The target is a 6-pyruvoyl tetrahydropterin synthase family protein from a Thermoplasmatota archaeon: MNSIRLELDGWEKSITFSACHILPGHEKCGRMHGHNYAIHLRIEGEPKGKGVVYDFVPIKTKLKEIAERFDHGVLIPAGSENVNIKEDEVLFEIEEDRYIFPKTDSIIMDLERTTAEYLAKYILEKIIEEMRFPDNIKAVEIGVDESRGQGAWARRELDE

The starting design is an 89-residue minibinder: GEEDDASDEENLKEFEALMAEVKAVDVNFAKIKKAVKRIVKRADLEATLEMMVIIVQLMKKTKDPAKRDFLRSLFSIVDSRHIELAAAQ

Predicted structure:
Amino acid sequence: MNSIRLELDGWEKSITFSACHILPGHEKCGRMHGHNYAIHLRIEGEPKGKGVVYDFVPIKTKLKEIAERFDHGVLIPAGSENVNIKEDEVLFEIEEDRYIFPKTDSIIMDLERTTAEYLAKYILEKIIEEMRFPDNIKAVEIGVDESRGQGAWARRELDE
Amino acid sequence: GEEDDASDEENLKEFEALMAEVKAVDVNFAKIKKAVKRIVKRADLEATLEMMVIIVQLMKKTKDPAKRDFLRSLFSIVDSRHIELAAAQ
């Protein structure tokens, strides 16, 4: 049986967000900096009935909602030892440097790092938890680009 | 009734009480999860942010792997609602 791969390109579909972060221990990315991100989708499956594999509309809407939540925010890895989330603010400490962000500007995420790899996995898990995939769908992939042509992908096989 | 329009303050107090139950020796995870799902349906954007902060703070103080995994599942529920509410603004 032939499997079909469907793709949504986040740059072309405006599934994008601007955000900043800090990556402790990285040579260049250990300073506060930002990216324009794009979220990509690949769905792999077999056609049903009239040759349709999957209806993109609900999942595209969900991905845009996720992008909007991250947009103009500071990505905060709640699982990082460098991060201390207080009542009114988020404290990010690296050696002698202290960064203090308003809680409302902070995108609190249940992950240890905000690299493209971790973001892709994080978004993929949300899609898997929130969306329904009929049994003709074999795999779902989320890509996260930090710039055009540079990013990471996460994949989930659905029949295990 | 009054229960249909519970204040954000009352919702947050109920949520905090549920988080205190997670700290207990005998924890009924299913009961707590069901209650959290009800509370988040009534929460506004600010309340869901507060709930996420409370969960993360508790996770950092919790060593029990089963309780940490449970708290992660609660965080996901609240976070998904928060995303939904943010999109509605």

The site combines a hydrophobic patch (target Ala78, Ile85, Ile108 and Met109) with exposed backbone and charged residues such as Arg69, Lys103, Asp110 and Lys126. The binder meets it with helices 3 and 4. Every structure and binding outcome here is computed rather than measured. Each variant is built on the baseline, the best design so far, and its mutations carry forward only if it beats that baseline.

## Variant 1: positions 79 and 87

In which direction does Asp79Trp/Ala87Arg push binding?

Prediction: Sharply downward. Binder Asp79 hydrogen-bonds to target Tyr122 and forms a salt bridge with Lys126, while binder Ala87 rests against target Glu65. The variant has no reliable placement. Trading a paired charge for a bulky ring may be responsible, but the two mutations cannot be separated.

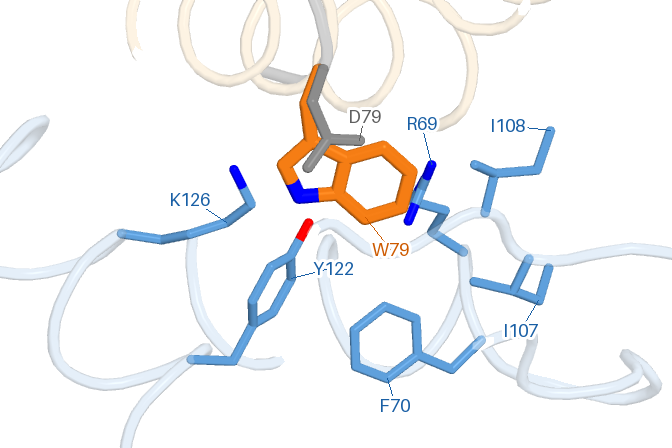
Asp79Trp overlaid on the baseline pose near target Tyr122 and Lys126, with the old side chain gray, the new one orange and target residues blue. These views use one predicted model apiece and draw its polar contacts as dashes; the text follows the consensus of the predictions, so the two can differ.

## Variant 2: position 53

Good or bad for binding: Val53Tyr?

Prediction: Bad. Binder Val53 nestles against target Ile85 and Lys103. With tyrosine, no convincing complex forms, suggesting too little room for an aromatic ring.

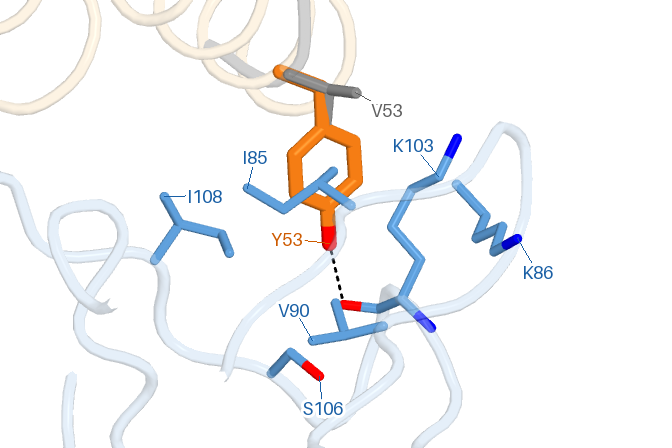
Val53Tyr beside target Ile85, Lys103 and Ile108.

## Variant 3: positions 50, 56, 59 and 83

Does Glu50Arg/Val56Thr/Met59Tyr/Ile83Arg retain, exceed or fall short of baseline binding?

Prediction: It falls far short, with no dependable docking. Binder Arg50 reverses a charge that paired with target Lys103, Thr56 adds polarity where valine met target Ala78 and Ile85, and Tyr59 replaces a marginal contact. Binder Arg83 replaces an isoleucine lying against the positive target Arg69 and Lys126. Any of these could contribute.

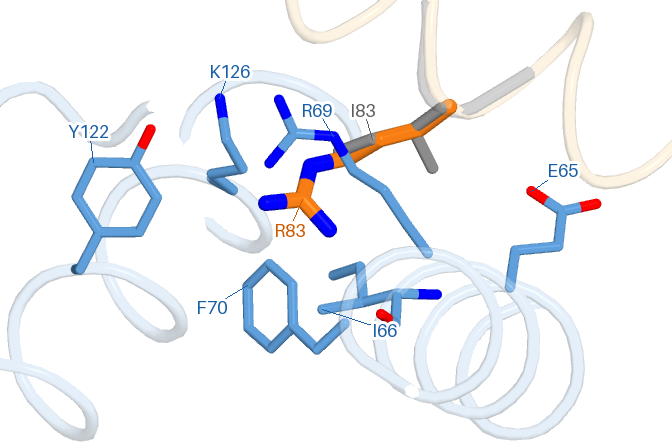
Ile83Arg overlaid on the baseline pose near target Glu65, Arg69 and Lys126.

## Variant 4: position 72

What happens to binding with Arg72Lys?

Prediction: It likely stays put. Lysine loses arginine's packing against target Asp110 but keeps the salt bridge, which seems enough to break even. The baseline keeps arginine.

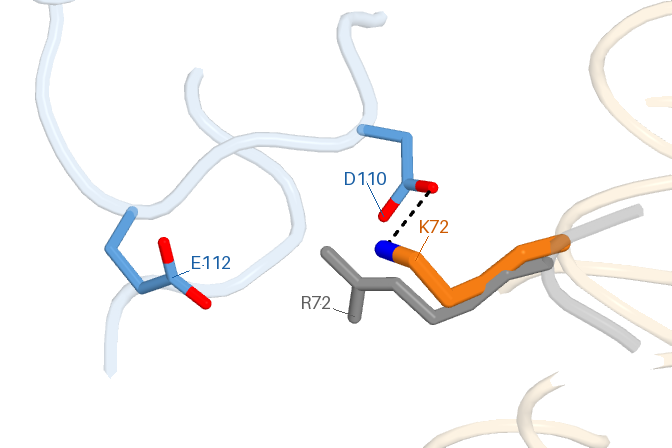
Arg72Lys near target Asp110 and Glu112.

## Variant 5: positions 60, 79, 80 and 82

Would I regret ordering Lys60Val/Asp79Met/Ser80Pro/His82Gly?

Prediction: Probably; binding gets worse and placement becomes uncertain. The new side chains cannot reproduce the hydrogen bonds from binder Lys60 to the target backbone, or from binder Asp79 and Ser80 to target Tyr122 and Glu130. Glycine removes the ring resting on target Arg69, and both it and proline may destabilize helix 4.

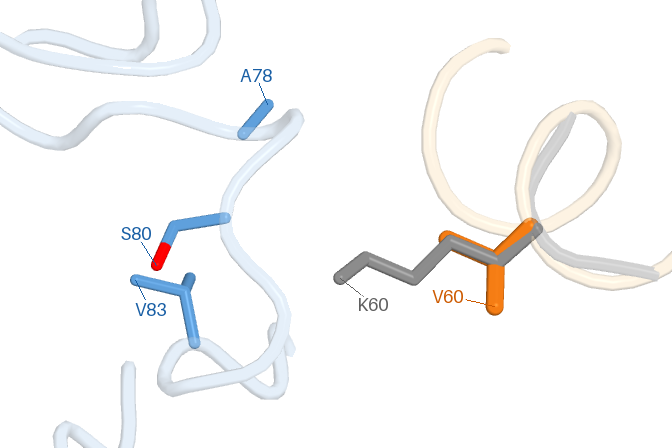
Lys60Val overlaid on the baseline pose near target Ala78, Ser80 and Val83.

## Variant 6: positions 72 and 86

Which way does Arg72His/Ala86Val move binding?

Prediction: Upward, making this the new baseline. Binder His72 still lies against target Asp110, with a hydrogen bond replacing the salt bridge. Binder Val86 reaches target Glu68, where the smaller alanine had no consistent partner. Either mutation could explain the gain, which comes despite binder Phe75 losing touch with target Met109.

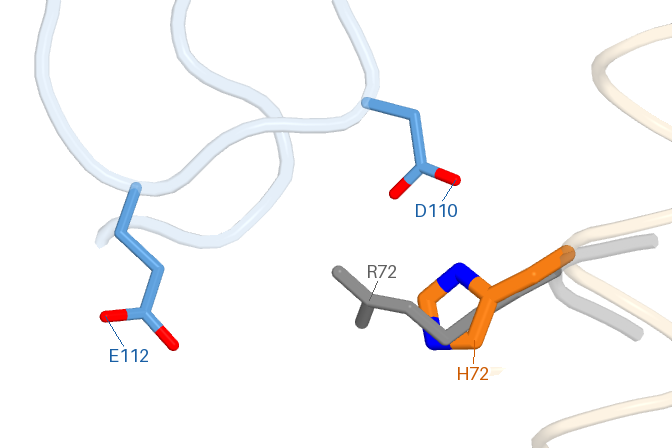
Arg72His near target Asp110 and Glu112.

## Variant 7: positions 49, 56, 60 and 87

Is Leu49Val/Val56Leu/Lys60Arg/Ala87Gly good or bad for binding?

Prediction: Very bad, leaving no trustworthy pose. These conservative-looking mutations reshape contacts with target Lys103, Ala78, Ile85 and Glu65, and swap the amine bonded to the target backbone for a broader guanidinium. Shape may matter as much as chemical class, though no single culprit is isolated.

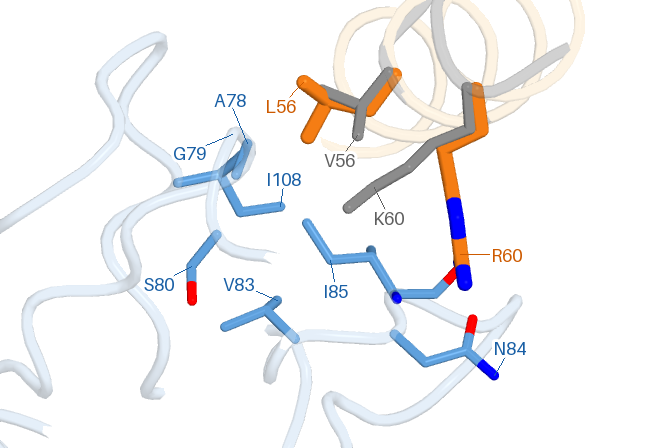
Val56Leu and Lys60Arg overlaid on the baseline pose near target Ala78, Val83 and Ile85.

## Variant 8: position 60

Does Lys60Leu match, beat or trail baseline binding?

Prediction: It trails. Binder Lys60 donates hydrogen bonds to the backbone of target Ala78, Ser80 and Val83. Leucine is shorter, has no side-chain donor and makes no lasting contact, which plausibly explains the loss.

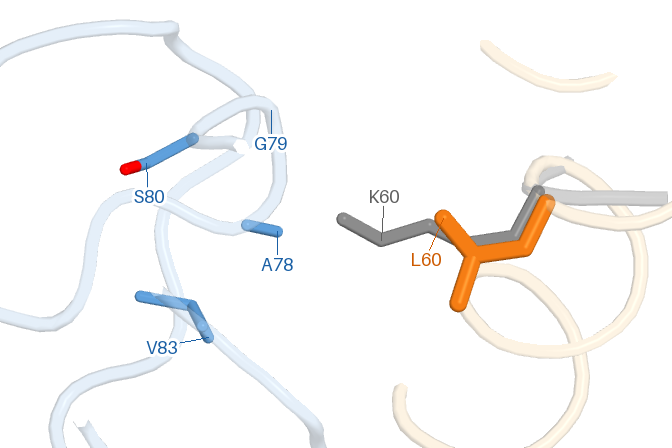
Lys60Leu beside target Ala78, Ser80 and Val83.

## Variant 9: position 82

What does His82Asp do to binding?

Prediction: It likely goes down. Binder His82 leans on target Arg69, whereas aspartate forms a salt bridge with target Lys64 in a different pose. The new charge pair apparently does not make up for leaving the old arrangement.

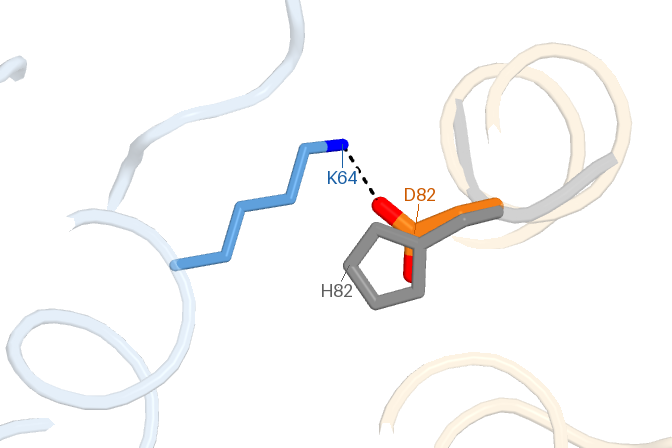
His82Asp near target Lys64, with the old binder overlaid on the new pose.

## Variant 10: position 59

Is Met59Lys an order I'd regret?

Prediction: No, it improves binding and becomes the baseline. Methionine only grazes target Asp110, while lysine settles against it and forms a salt bridge, the likely source of the gain. Elsewhere, binder His72 adds a hydrogen bond to target Glu125 and binder Phe75 regains target Met109, although binder Val53 loses target Lys103.

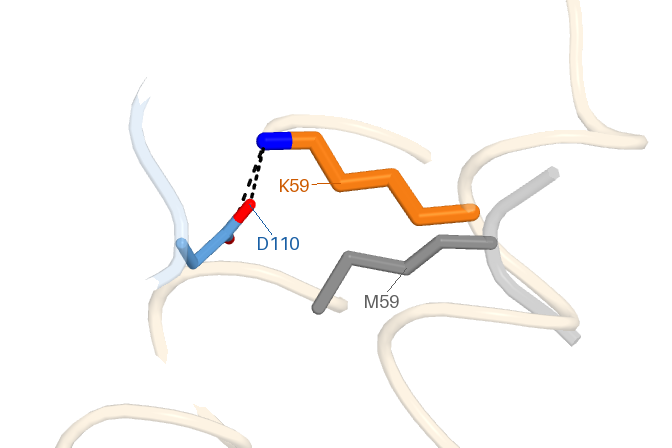
Met59Lys beside target Asp110.

## Variant 11: position 15

In which direction does Phe15Ile push binding?

Prediction: Nowhere; it stays about level. This helix 1 position has no consistent target contact with either side chain. Binder Leu49 slips off target Lys103 without apparent cost, and the baseline stands.

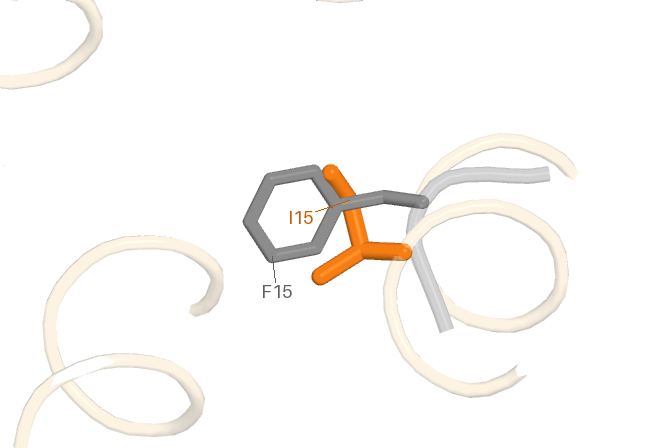
Phe15Ile, with no target residue close enough to draw.

## Variant 12: position 79

Good or bad for binding: Asp79Arg?

Prediction: Very bad. In this baseline, binder Asp79 forms salt bridges with target Arg69 and Lys126 and hydrogen-bonds to Tyr122. Arginine brings positive charge to two positive neighbors, and the resulting repulsion probably explains why no credible complex emerges.

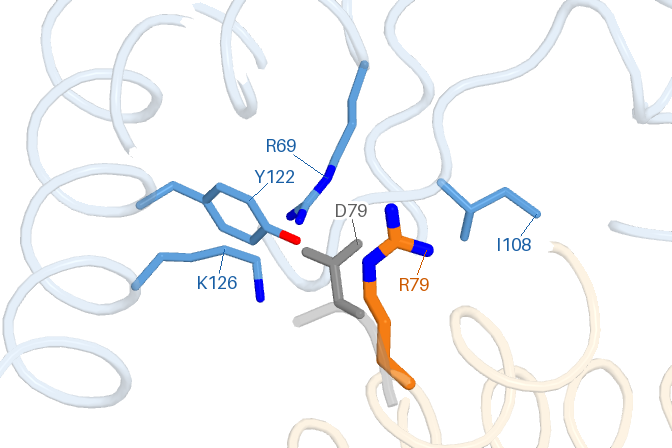
Asp79Arg among target Arg69, Tyr122 and Lys126.

## Variant 13: position 75

Does Phe75Leu retain, exceed or fall short of baseline binding?

Prediction: It falls short. The binder's ring spans target Ile108, Met109 and Asp110, but leucine reaches only Asp110. Extra packing by binder Leu49, Val53 and Val56 seems unable to replace that broad surface.

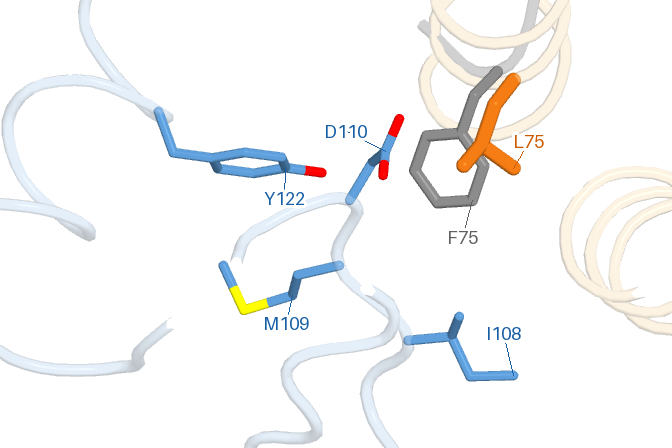
Phe75Leu beside target Ile108, Met109 and Asp110.

## Variant 14: positions 49, 72, 75 and 80

What happens to binding with Leu49Tyr/His72Gly/Phe75Asn/Ser80Asp?

Prediction: It likely drops steeply. Binder Tyr49 gains hydrogen bonds to the backbone of target Lys103 and Ser106, but binder Gly72 and Asn75 merely brush target Asp110, where two rings had packed. Binder Asp80 pairs with target Lys126 yet sits near the like-charged Glu130, and binder Ser76 loses its bonds to target Lys126. Together, the losses appear to dominate.

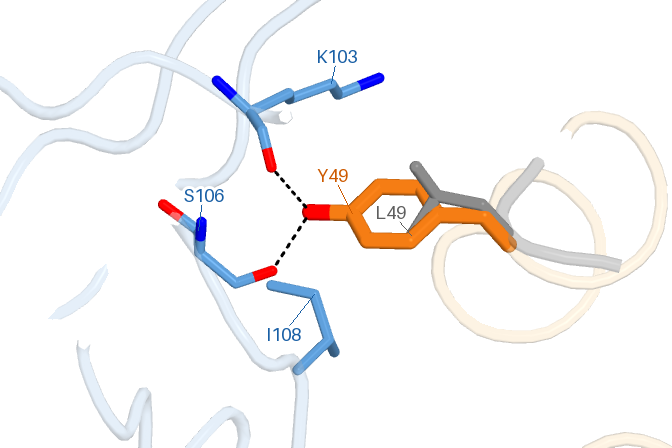
Leu49Tyr near target Lys103, Ser106 and Ile108.

## Variant 15: positions 17, 50, 58 and 84

Would I regret ordering Ala17Gly/Glu50Asp/Leu58Ala/Glu84Lys?

Prediction: Not really; binding is essentially unchanged, so the baseline stays. The shorter binder Asp50 preserves the salt bridge to target Lys103. Binder positions 17 and 58 have no regular target partner, and 84 only skims target Lys62 with either charge.

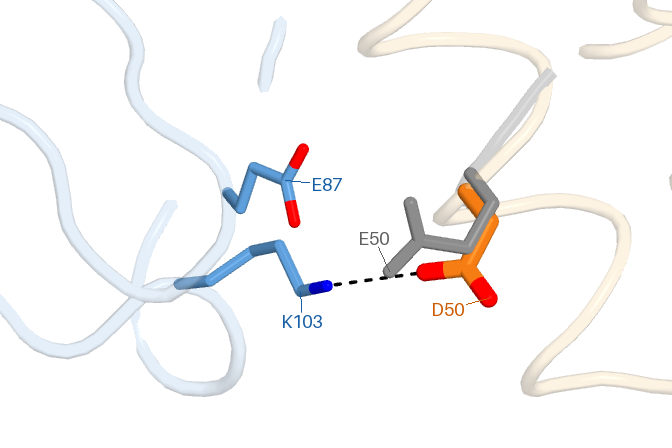
Glu50Asp near target Glu87 and Lys103.

## Variant 16: positions 49, 50, 57 and 82

Which way does Leu49Gln/Glu50Asp/Gln57Asn/His82Met push binding?

Prediction: Upward, and all four join the baseline. Binder Gln49 replaces packing against target Lys103 with a hydrogen bond to its backbone. Binder Asp50, Asn57 and Met82 preserve the contacts with target Lys103, Ile85 and Arg69, respectively. The new bond is a tempting explanation, but no variant tests it alone.

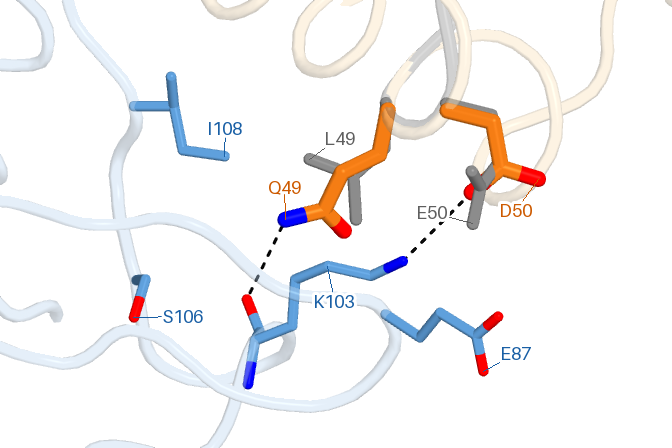
Leu49Gln and Glu50Asp near target Lys103, Ser106 and Ile108.

## Variant 17: position 75

On this updated baseline, is Phe75Leu good or bad for binding?

Prediction: Bad. Leucine again keeps target Asp110 but loses Ile108 and Met109, reinforcing the case for the larger ring. Binder Met52 picks up target Ile108, while binder Val56 loses target Asp110.

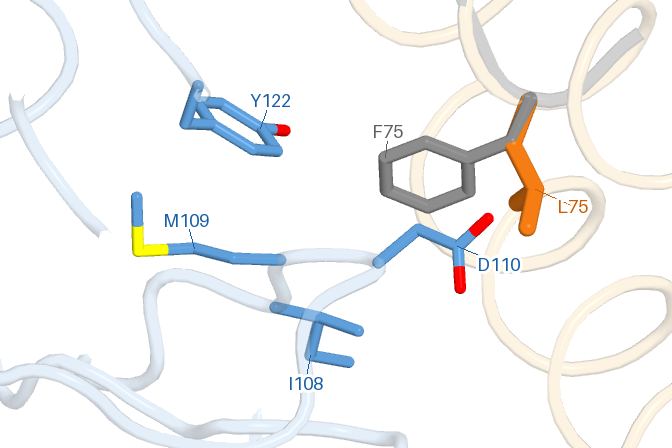
Phe75Leu near target Ile108, Met109, Asp110 and Tyr122.

## Variant 18: position 11

Does Asn11Asp match, beat or trail baseline binding?

Prediction: It roughly matches and is not kept. Neither side chain engages the target steadily from helix 1. Binder Val56 loses contact with target Asp110, with little apparent effect.

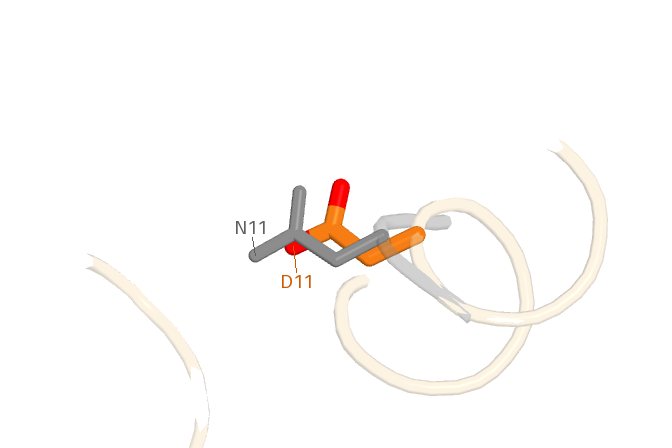
Asn11Asp, with no target residue near enough to show.

## What this target wants

The best design is variant 16, predicted to bind far better than the start. It carries Leu49Gln/Glu50Asp/Gln57Asn/Met59Lys/Arg72His/His82Met/Ala86Val.

Final sequence: GEEDDASDEENLKEFEALMAEVKAVDVNFAKIKKAVKRIVKRADLEATQDMMVIIVNLKKKTKDPAKRDFLHSLFSIVDSRMIELVAAQ

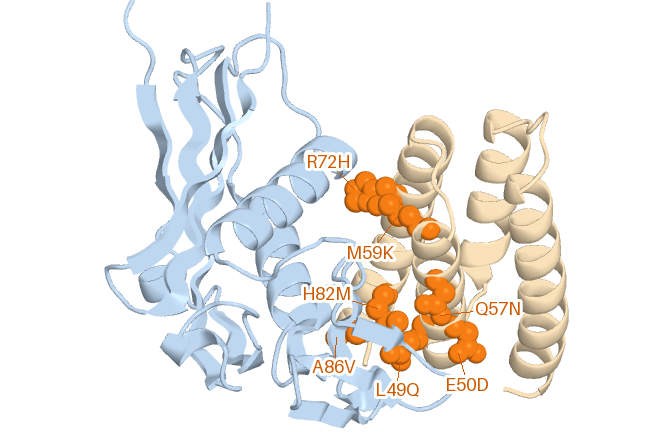
The final complex, with the target pale blue, the binder pale orange and side chains that differ from the start as orange spheres.

Single mutations give the clearest guidance. The predictions favor a binder with aspartate at 79 for target Arg69, Tyr122 and Lys126, lysine at 60 for the target backbone, and phenylalanine at 75 across target Ile108 to Asp110. They also favor lysine at 59 opposite target Asp110 and a compact valine at 53 against target Ile85.

Binder His72 with Val86, and Gln49 with Asp50, Asn57 and Met82, are supported only as groups. Either acid at binder position 50 can pair with target Lys103.

The predictions argue against positive charge at binder position 79, a bulky ring at 53, leucine at 60 or 75, and aspartate at 82. They favor adding contacts while keeping the existing charge pairs, backbone bonds and aromatic packing largely intact.